Side-chain substitutions in a nanobody against a sensory rhodopsin transducer

The site considered here, on the sensory rhodopsin transducer from Eubacteriales, posed a problem of mixed chemistry. Its strands, loops and helical segment placed acidic and basic side chains among a few aromatic and aliphatic ones, so a binder had to cover nonpolar surface while accommodating charges of both signs.

The target sequence, possibly a single domain of the protein, was: MLVKKKEVKMTYGSKVWIFPDAELPPEGVNSIPGHESIIITNVSDEDAYIKITLLYTDKEPVSDLEICVKARRVRCLRTNEEKDFGKYTAEFGEQYAIMLESNTPVVAQYGRAEPRTVAFYTTTGYSI

The starting binder was a 124-residue nanobody: QVKLEESGGGSVQTGGSLRLTCAASGRTDSLPMMGWFRQAPGKEREFVSGIGRVFGTTGYADSVKGRFTISRDNAKNTVDLQMNSLKPEDTAIYYCAANDEGPLTYKSEEYDYWGQGTQVTVSS

Predicted starting complex, target first:
Amino acid sequence: MLVKKKEVKMTYGSKVWIFPDAELPPEGVNSIPGHESIIITNVSDEDAYIKITLLYTDKEPVSDLEICVKARRVRCLRTNEEKDFGKYTAEFGEQYAIMLESNTPVVAQYGRAEPRTVAFYTTTGYSI
Amino acid sequence: QVKLEESGGGSVQTGGSLRLTCAASGRTDSLPMMGWFRQAPGKEREFVSGIGRVFGTTGYADSVKGRFTISRDNAKNTVDLQMNSLKPEDTAIYYCAANDEGPLTYKSEEYDYWGQGTQVTVSS
Repeated sequence: MLVKKKEVKMTYGSKVWIFPDAELPPEGVNSIPGHESIIITNVSDEDAYIKITLLYTDKEPVSDLEICVKARRVRCLRTNEEKDFGKYTAEFGEQYAIMLESNTPVVAQYGRAEPRTVAFYTTTGYSI
Repeated sequence: QVKLEESGGGSVQTGGSLRLTCAASGRTDSLPMMGWFRQAPGKEREFVSGIGRVFGTTGYADSVKGRFTISRDNAKNTVDLQMNSLKPEDTAIYYCAANDEGPLTYKSEEYDYWGQGTQVTVSS
């Protein structure tokens, strides 16, 4: 006799993500162009709406960025692309931080290609 | 797919008010940003205001801050633009626009859906 169990609901990811060390790297000494990206994966069956806050060393935060990552999709945002960051694209060499607040849990990653030292790294930052 | 229909345009004297409404129909369940652009004769289409679906994130062009207020009713699939203290320079065709993924952007190229426009005329 098959016993039907309740489906176990798994919640993946977090609603808040903070990447405390963001910078669009200026040109370096090699031919590999630098870039900076935020990758957001939505493994749920609902669209994820995400408010992005940019925090700076010497000016007021920006928090009027809202994006959507569709259910079961991934979105890669480039911090220097207007299609991804609107009028708040990063300036070369500016130190800042990126905070994401989502209405449903997501998984996020920050990545930077640093041409001044030929370094590539990623981080999941802080999440809750 | 998605249709956007504007209403509420018309003529008003300087200092007057108008309220524009954009009604969305079709596949509207994933329109993260909706807003308004305007185009005066002989000028390029310019961003006026936009609003997000979930967080109520708003943006305004500098020329309208403090005078215009955008609001959104997700149950009715409408976005309203309350325009107060109107000036002759606000005379334009006003277009409703929406995009599928965000963010709010001032660039018209980044919006996927457009209404046909409604005329606003502000006389001296």

All structures and binding outcomes were computed predictions, and none was measured experimentally. Residues were numbered sequentially along each chain, without an antibody numbering scheme. Each mutant was built from, and compared with, the best binder so far, called the template. Substitutions were always in the binder, whose three binding loops are termed CDR1, CDR2 and CDR3.

The first mutant combined G52K in CDR2 with E101D in CDR3. G52 had grazed target E66, while E101 had made a backbone-to-backbone hydrogen bond with target C68 and both a hydrogen bond and a salt bridge with target R75. The bottom line was far poorer predicted binding. No reliable bound arrangement emerged, so neither substitution could be singled out.

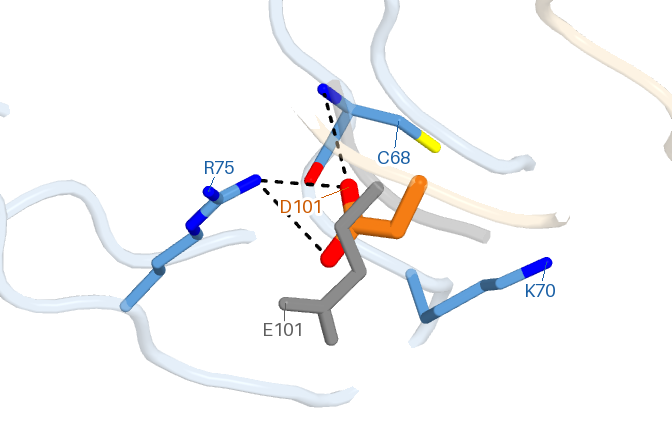
E101D, with the old side chain in gray, the new one in orange and target C68, K70 and R75 in blue. Throughout, dashed lines are the polar contacts of just the one model drawn; only those that persist from model to model count as bonds in the text.

G52K was next paired with P103W in CDR3. G52 had lain at the edge of target E66, and P103 had nestled against target I67, K83, D84 and F85. The mutant was classified as strongly affinity-reducing in the prediction. Again the complex could not be placed with confidence. Either larger side chain may have crowded the interface, and the shared G52K could have accounted for both results.

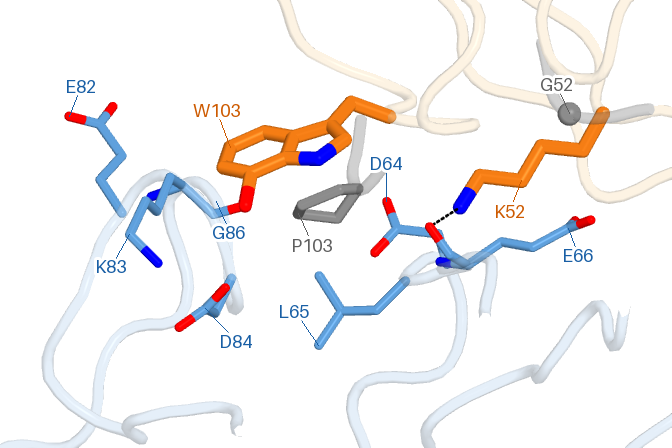
P103W and G52K, with target residues including E66, K83 and D84.

D100E and Y106R were made together in CDR3. D100 had formed a backbone hydrogen bond with target K70, and Y106 had rested against target K87. The pair appeared to help predicted binding and became the template. E100 kept the hydrogen bond, and R106 formed a salt bridge with target E82. Binder M33 also gained contact with target E66, while binder S30 lost its hydrogen bond to target D47. The gain could not be assigned to either substitution.

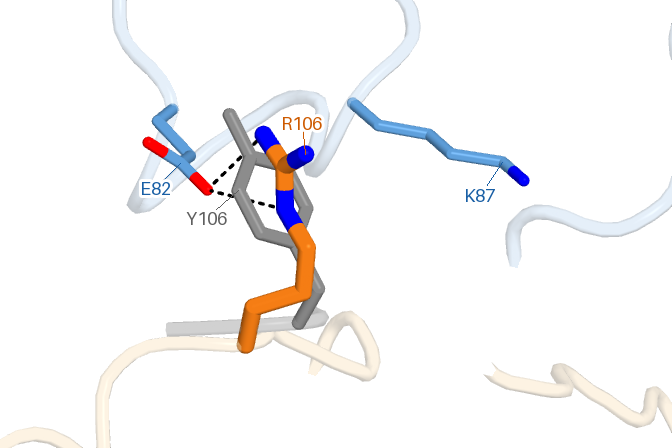
Y106R, with target E82 and K87.

In CDR2, R53H was combined with F55E. R53 had leaned on target Y49, while F55 had covered target Y49, I50, K51 and E66 and made a backbone hydrogen bond with E66. The predicted outcome for engagement of the target was a loss. H53 still met Y49 and added a backbone hydrogen bond with E66, but E55 found no lasting partner. The likelier cause was the exchange of a well-packed ring for a carboxylate near acidic E66, although the pairing left this unproven.

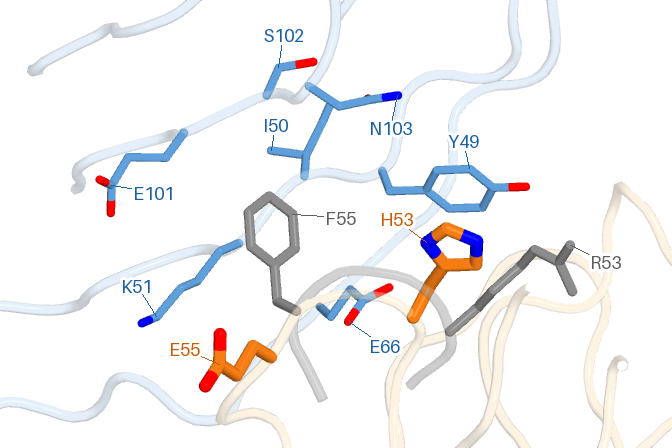
F55E and R53H, with target residues including Y49, I50, K51 and E66.

D29S altered a CDR1 residue that had only brushed target D47 and Y49. On balance, modelled binding was unaffected, and the template was kept. S29 gained a backbone hydrogen bond with Y49, which apparently counted for little at the rim of the interface.

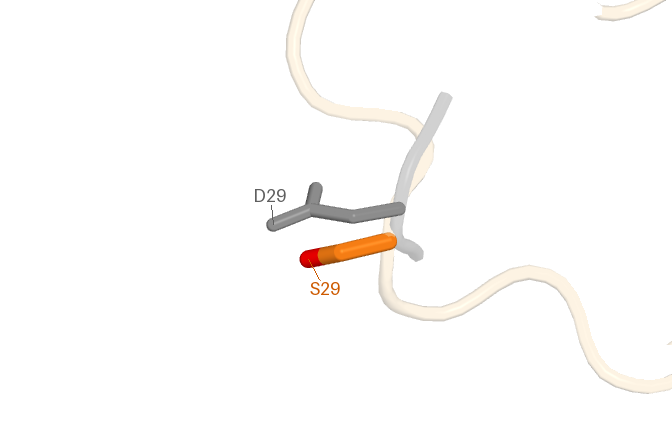
D29S, with no target residue near enough to be drawn.

K107R replaced a CDR3 lysine that had packed against target E82 and formed a salt bridge with it. The prediction classed this mutant as affinity-neutral, and it was not adopted. R107 kept the packing without the salt bridge, suggesting that this ion pair contributed little.

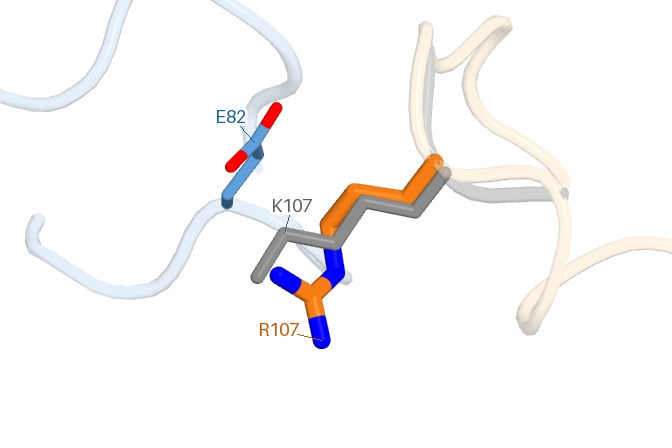
K107R, with target E82.

R106T removed the CDR3 arginine that had also formed a salt bridge with target E82. The substitution seemed binding-neutral in the model, and R106 stayed. T106 made no persistent contact with the target. That salt bridge too appeared dispensable, perhaps because water competes effectively for surface charges.

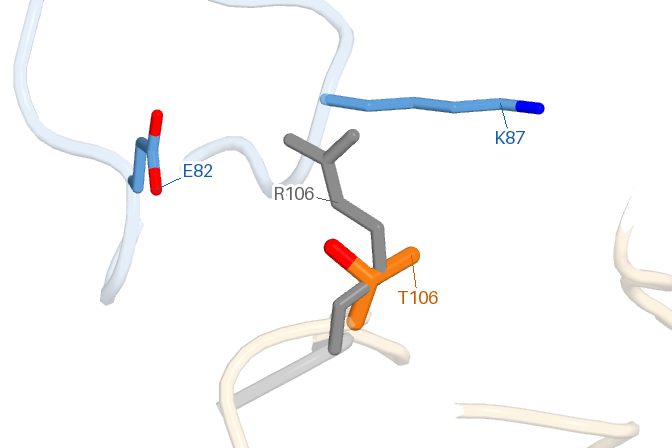
R106T, with target E82 and K87.

E101S and T105I were combined in CDR3. Binder E101 had held target C68 and R75 through backbone hydrogen bonds and R75 through a salt bridge, whereas T105 had scarcely reached target E82. The computed result for target engagement was a loss. S101 retained the hydrogen bonds but not the salt bridge, I105 packed against target K83, and binder M33 and T57 lost their packing on target E66. Removing the long acidic side chain was a plausible cause, though T105I could not be excluded.

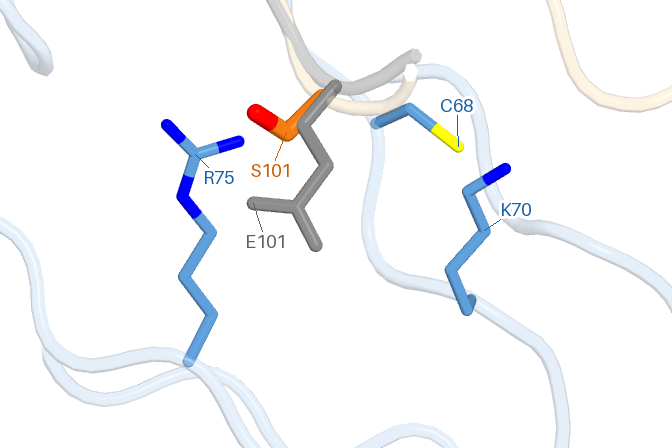
E101S, with target C68, K70 and R75.

V54W enlarged a CDR2 residue that had lain against target Y49 and made a backbone hydrogen bond with target E66. Overall, predicted binding was unaffected, and valine was retained. W54 preserved both interactions and also reached target N103. The position seemed to have room for bulk without rewarding it.

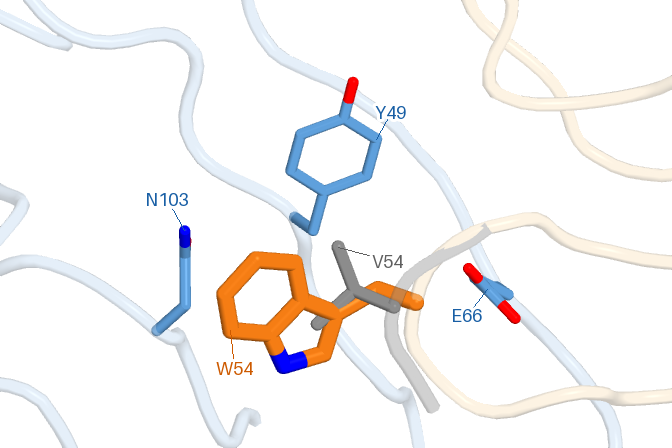
V54W, with target Y49, E66 and N103.

F55G removed the CDR2 ring that had spanned target Y49, I50, K51 and E66. The mutant was predicted to be strongly affinity-reducing. It gave no dependable model of the complex. As a single substitution, it pointed to F55 as an anchor on the target strands, although the added flexibility of glycine may also have unsettled the loop.

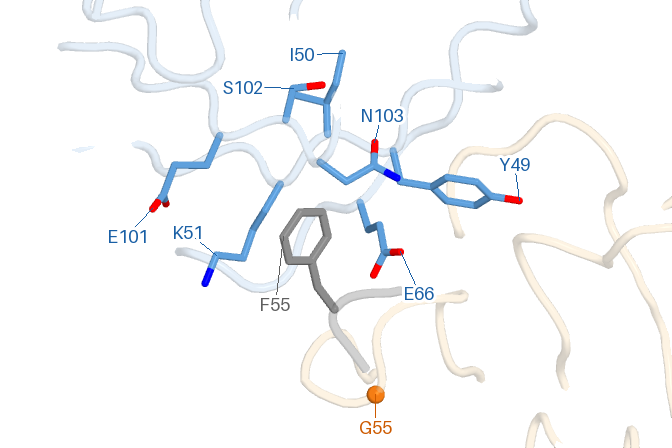
F55G laid onto the template's pose, with target residues including Y49, I50, K51 and E66.

R53W exchanged the CDR2 arginine resting on target Y49 for an aromatic residue. The change appeared neutral for predicted binding and was not carried forward. W53 rested on the same tyrosine, implying that this contact did not require a positive charge.

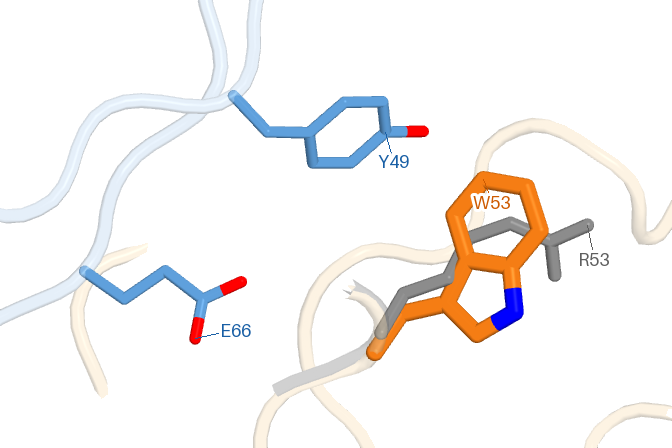
R53W, with target Y49 and E66.

P32N in CDR1 was combined with V54I in CDR2. P32 had contacted target Y49 and C68, and V54 had contacted Y49 while making a backbone hydrogen bond with target E66. The expected outcome for engagement was essentially no change, so the template stood. Both new residues kept the packing, although I54 lacked the hydrogen bond. Binder E100 traded its hydrogen bond with target K70 for a salt bridge, and binder E101 gained contact with that lysine. These small shifts may have offset one another.

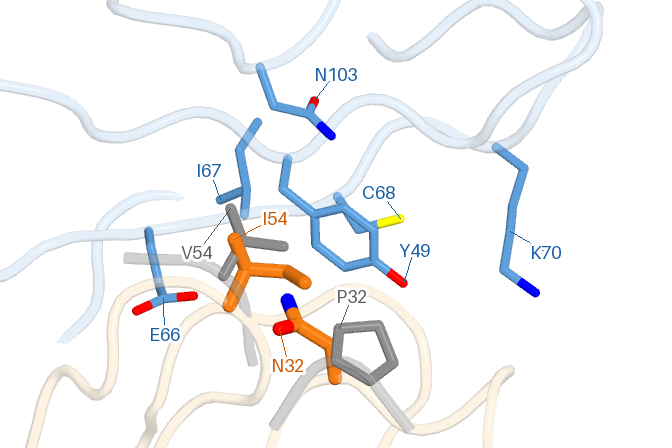
P32N and V54I, with target residues including Y49, E66 and C68.

G52P placed a proline in CDR2 where glycine had made only glancing contact with target E66. The net result was poorer predicted binding. P52 packed against E66, but binder T57 lost both its packing and its hydrogen bond there, and a new salt bridge from binder E100 to target K70 did not compensate. Together with the G52K mutants, this suggested that the position needed the small size or backbone freedom of glycine.

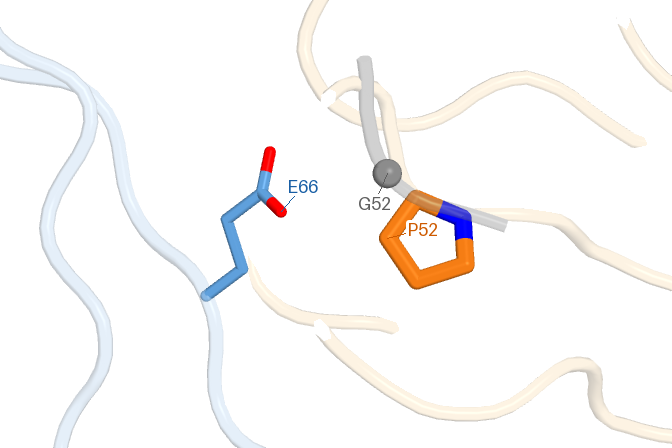
G52P, with target E66.

E110Q removed the charge from a CDR3 residue lying against target K83. Its computed classification was affinity-neutral, and the template was unchanged. Q110 kept the contact, so the charge seemed unimportant at this side-chain length.

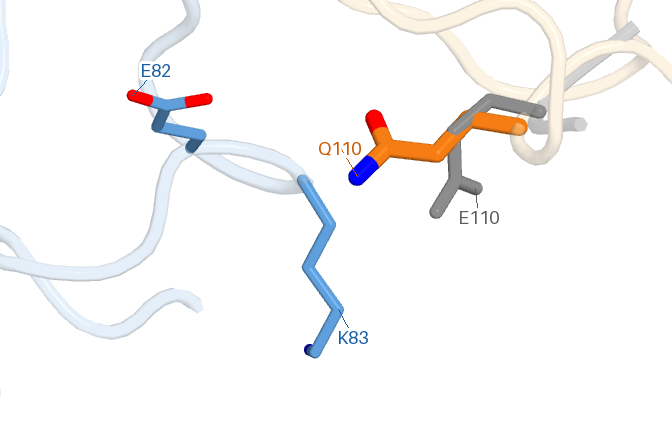
E110Q, with target E82 and K83.

E110D shortened the same residue beside target K83 while keeping its charge. The substitution appeared to help modelled binding, and the mutant became the template. D110 still packed against K83, while binder E101 gained packing on target R75 and binder T105 on target E82. The shorter side chain may have let CDR3 settle more closely onto the target.

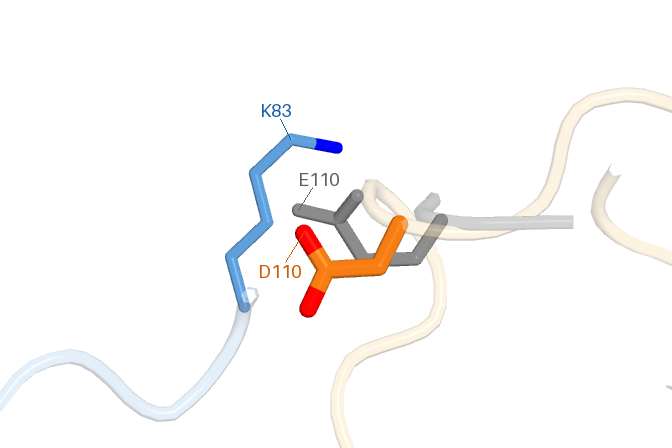
E110D, with target K83.

P32A in CDR1 was combined with K107R in CDR3. P32 had contacted target Y49 and C68, and K107 in this template had simply packed against target E82. The predicted outcome for engagement was an improvement, and both substitutions were carried forward. A32 only skimmed Y49 and C68, R107 stayed against E82, and binder E100 exchanged its hydrogen bond with target K70 for a salt bridge. K107R had been neutral on an earlier template, which hinted at a role for P32A without isolating it. The contacts did not explain the gain, since the same salt bridge had appeared in mutants that did not improve.

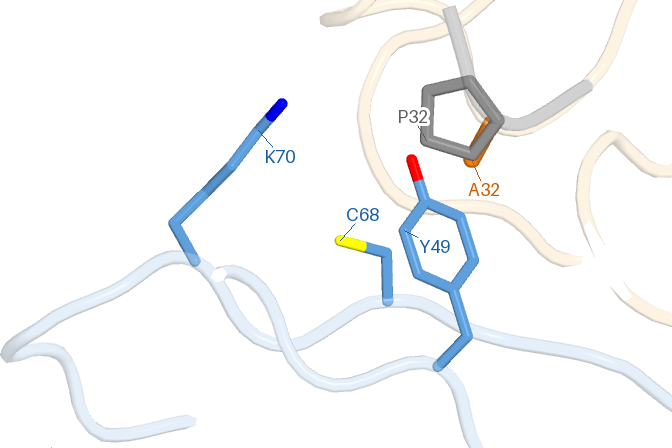
P32A, with target Y49, C68 and K70.

M33L in CDR1 was paired with D110G in CDR3. M33 had packed against target E66, and D110 against target K83. The bottom line was much poorer computed binding. Neither new residue held a stable contact, and binder T105 lost its packing on target E82, although binder D29 gained a backbone hydrogen bond with target Y49. Support was probably weakened in both loops, but the two effects could not be separated.

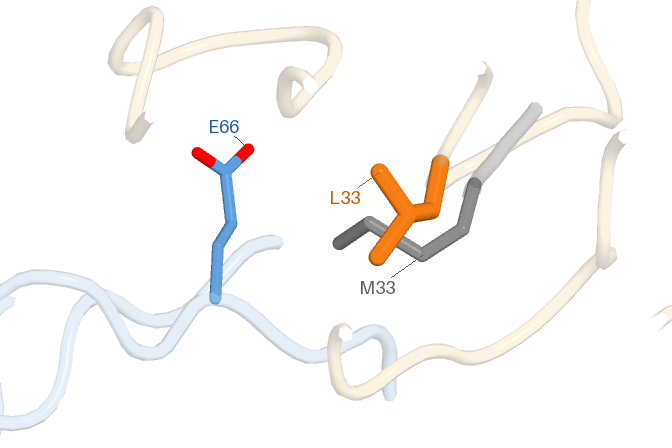
M33L, with target E66.

A32R in CDR1 was combined with R53Y in CDR2. A32 had lightly touched target Y49 and C68, and R53 had packed against Y49. The mutant was classed as affinity-reducing in the prediction. R32 packed against Y49 and C68, hydrogen-bonded to Y49 and formed a salt bridge with target D47. However, Y53 left Y49 and merely grazed target E66, and binder S30 lost its backbone hydrogen bond with target K70. These losses may have outweighed the new contacts, though neither substitution was tested alone.

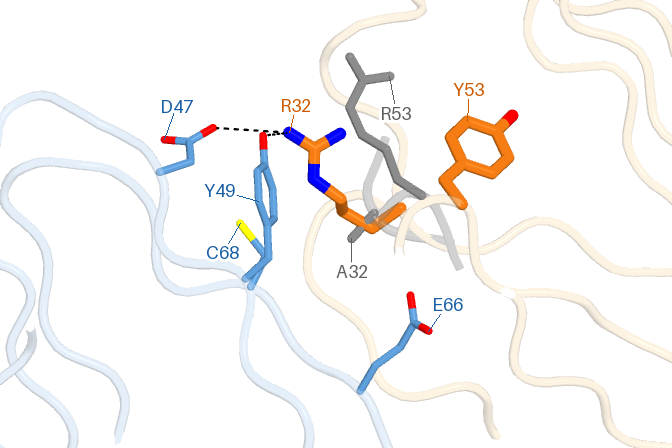
A32R and R53Y, with target D47, Y49, E66 and C68.

The best design carried P32A, D100E, Y106R, K107R and E110D. It was predicted to bind far better than the starting nanobody, and its interface was modelled with confidence.

Its sequence was: QVKLEESGGGSVQTGGSLRLTCAASGRTDSLAMMGWFRQAPGKEREFVSGIGRVFGTTGYADSVKGRFTISRDNAKNTVDLQMNSLKPEDTAIYYCAANEEGPLTRRSEDYDYWGQGTQVTVSS

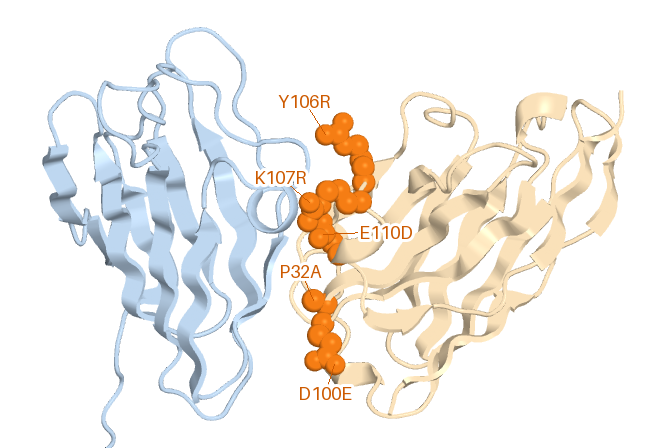
The whole final complex, with the target in pale blue, the binder in pale orange and the side chains that differ from the start as orange spheres.

Overall, the predictions favored a binder that gripped the target strands with CDR2 and reached across to the helix with CDR3. In CDR2, they favored the aromatic F55 over target Y49, I50, K51 and E66, with glycine at position 52 and T57 hydrogen-bonding to E66. Binder positions 53 and 54 tolerated other side chains that kept contact with target Y49. In CDR3, the best design paired the backbone of E101 with target C68 and laid its long acidic side chain against target K70 and R75. Binder E100 formed a salt bridge with K70, and the compact P103 sat against target I67 and the helix, although none of these three positions was varied alone. Aspartate was preferred over glutamate or glutamine at binder position 110, beside target K83, while paired substitutions more tentatively supported A32 and M33 in CDR1.

The predictions argued against removing the F55 ring or replacing G52. Less certainly, they also disfavored shortening binder E101, enlarging P103 and giving up the packing at binder positions 33 and 110. Individual salt bridges to target E82 appeared dispensable, and extra contacts at the rim did not by themselves improve predicted binding.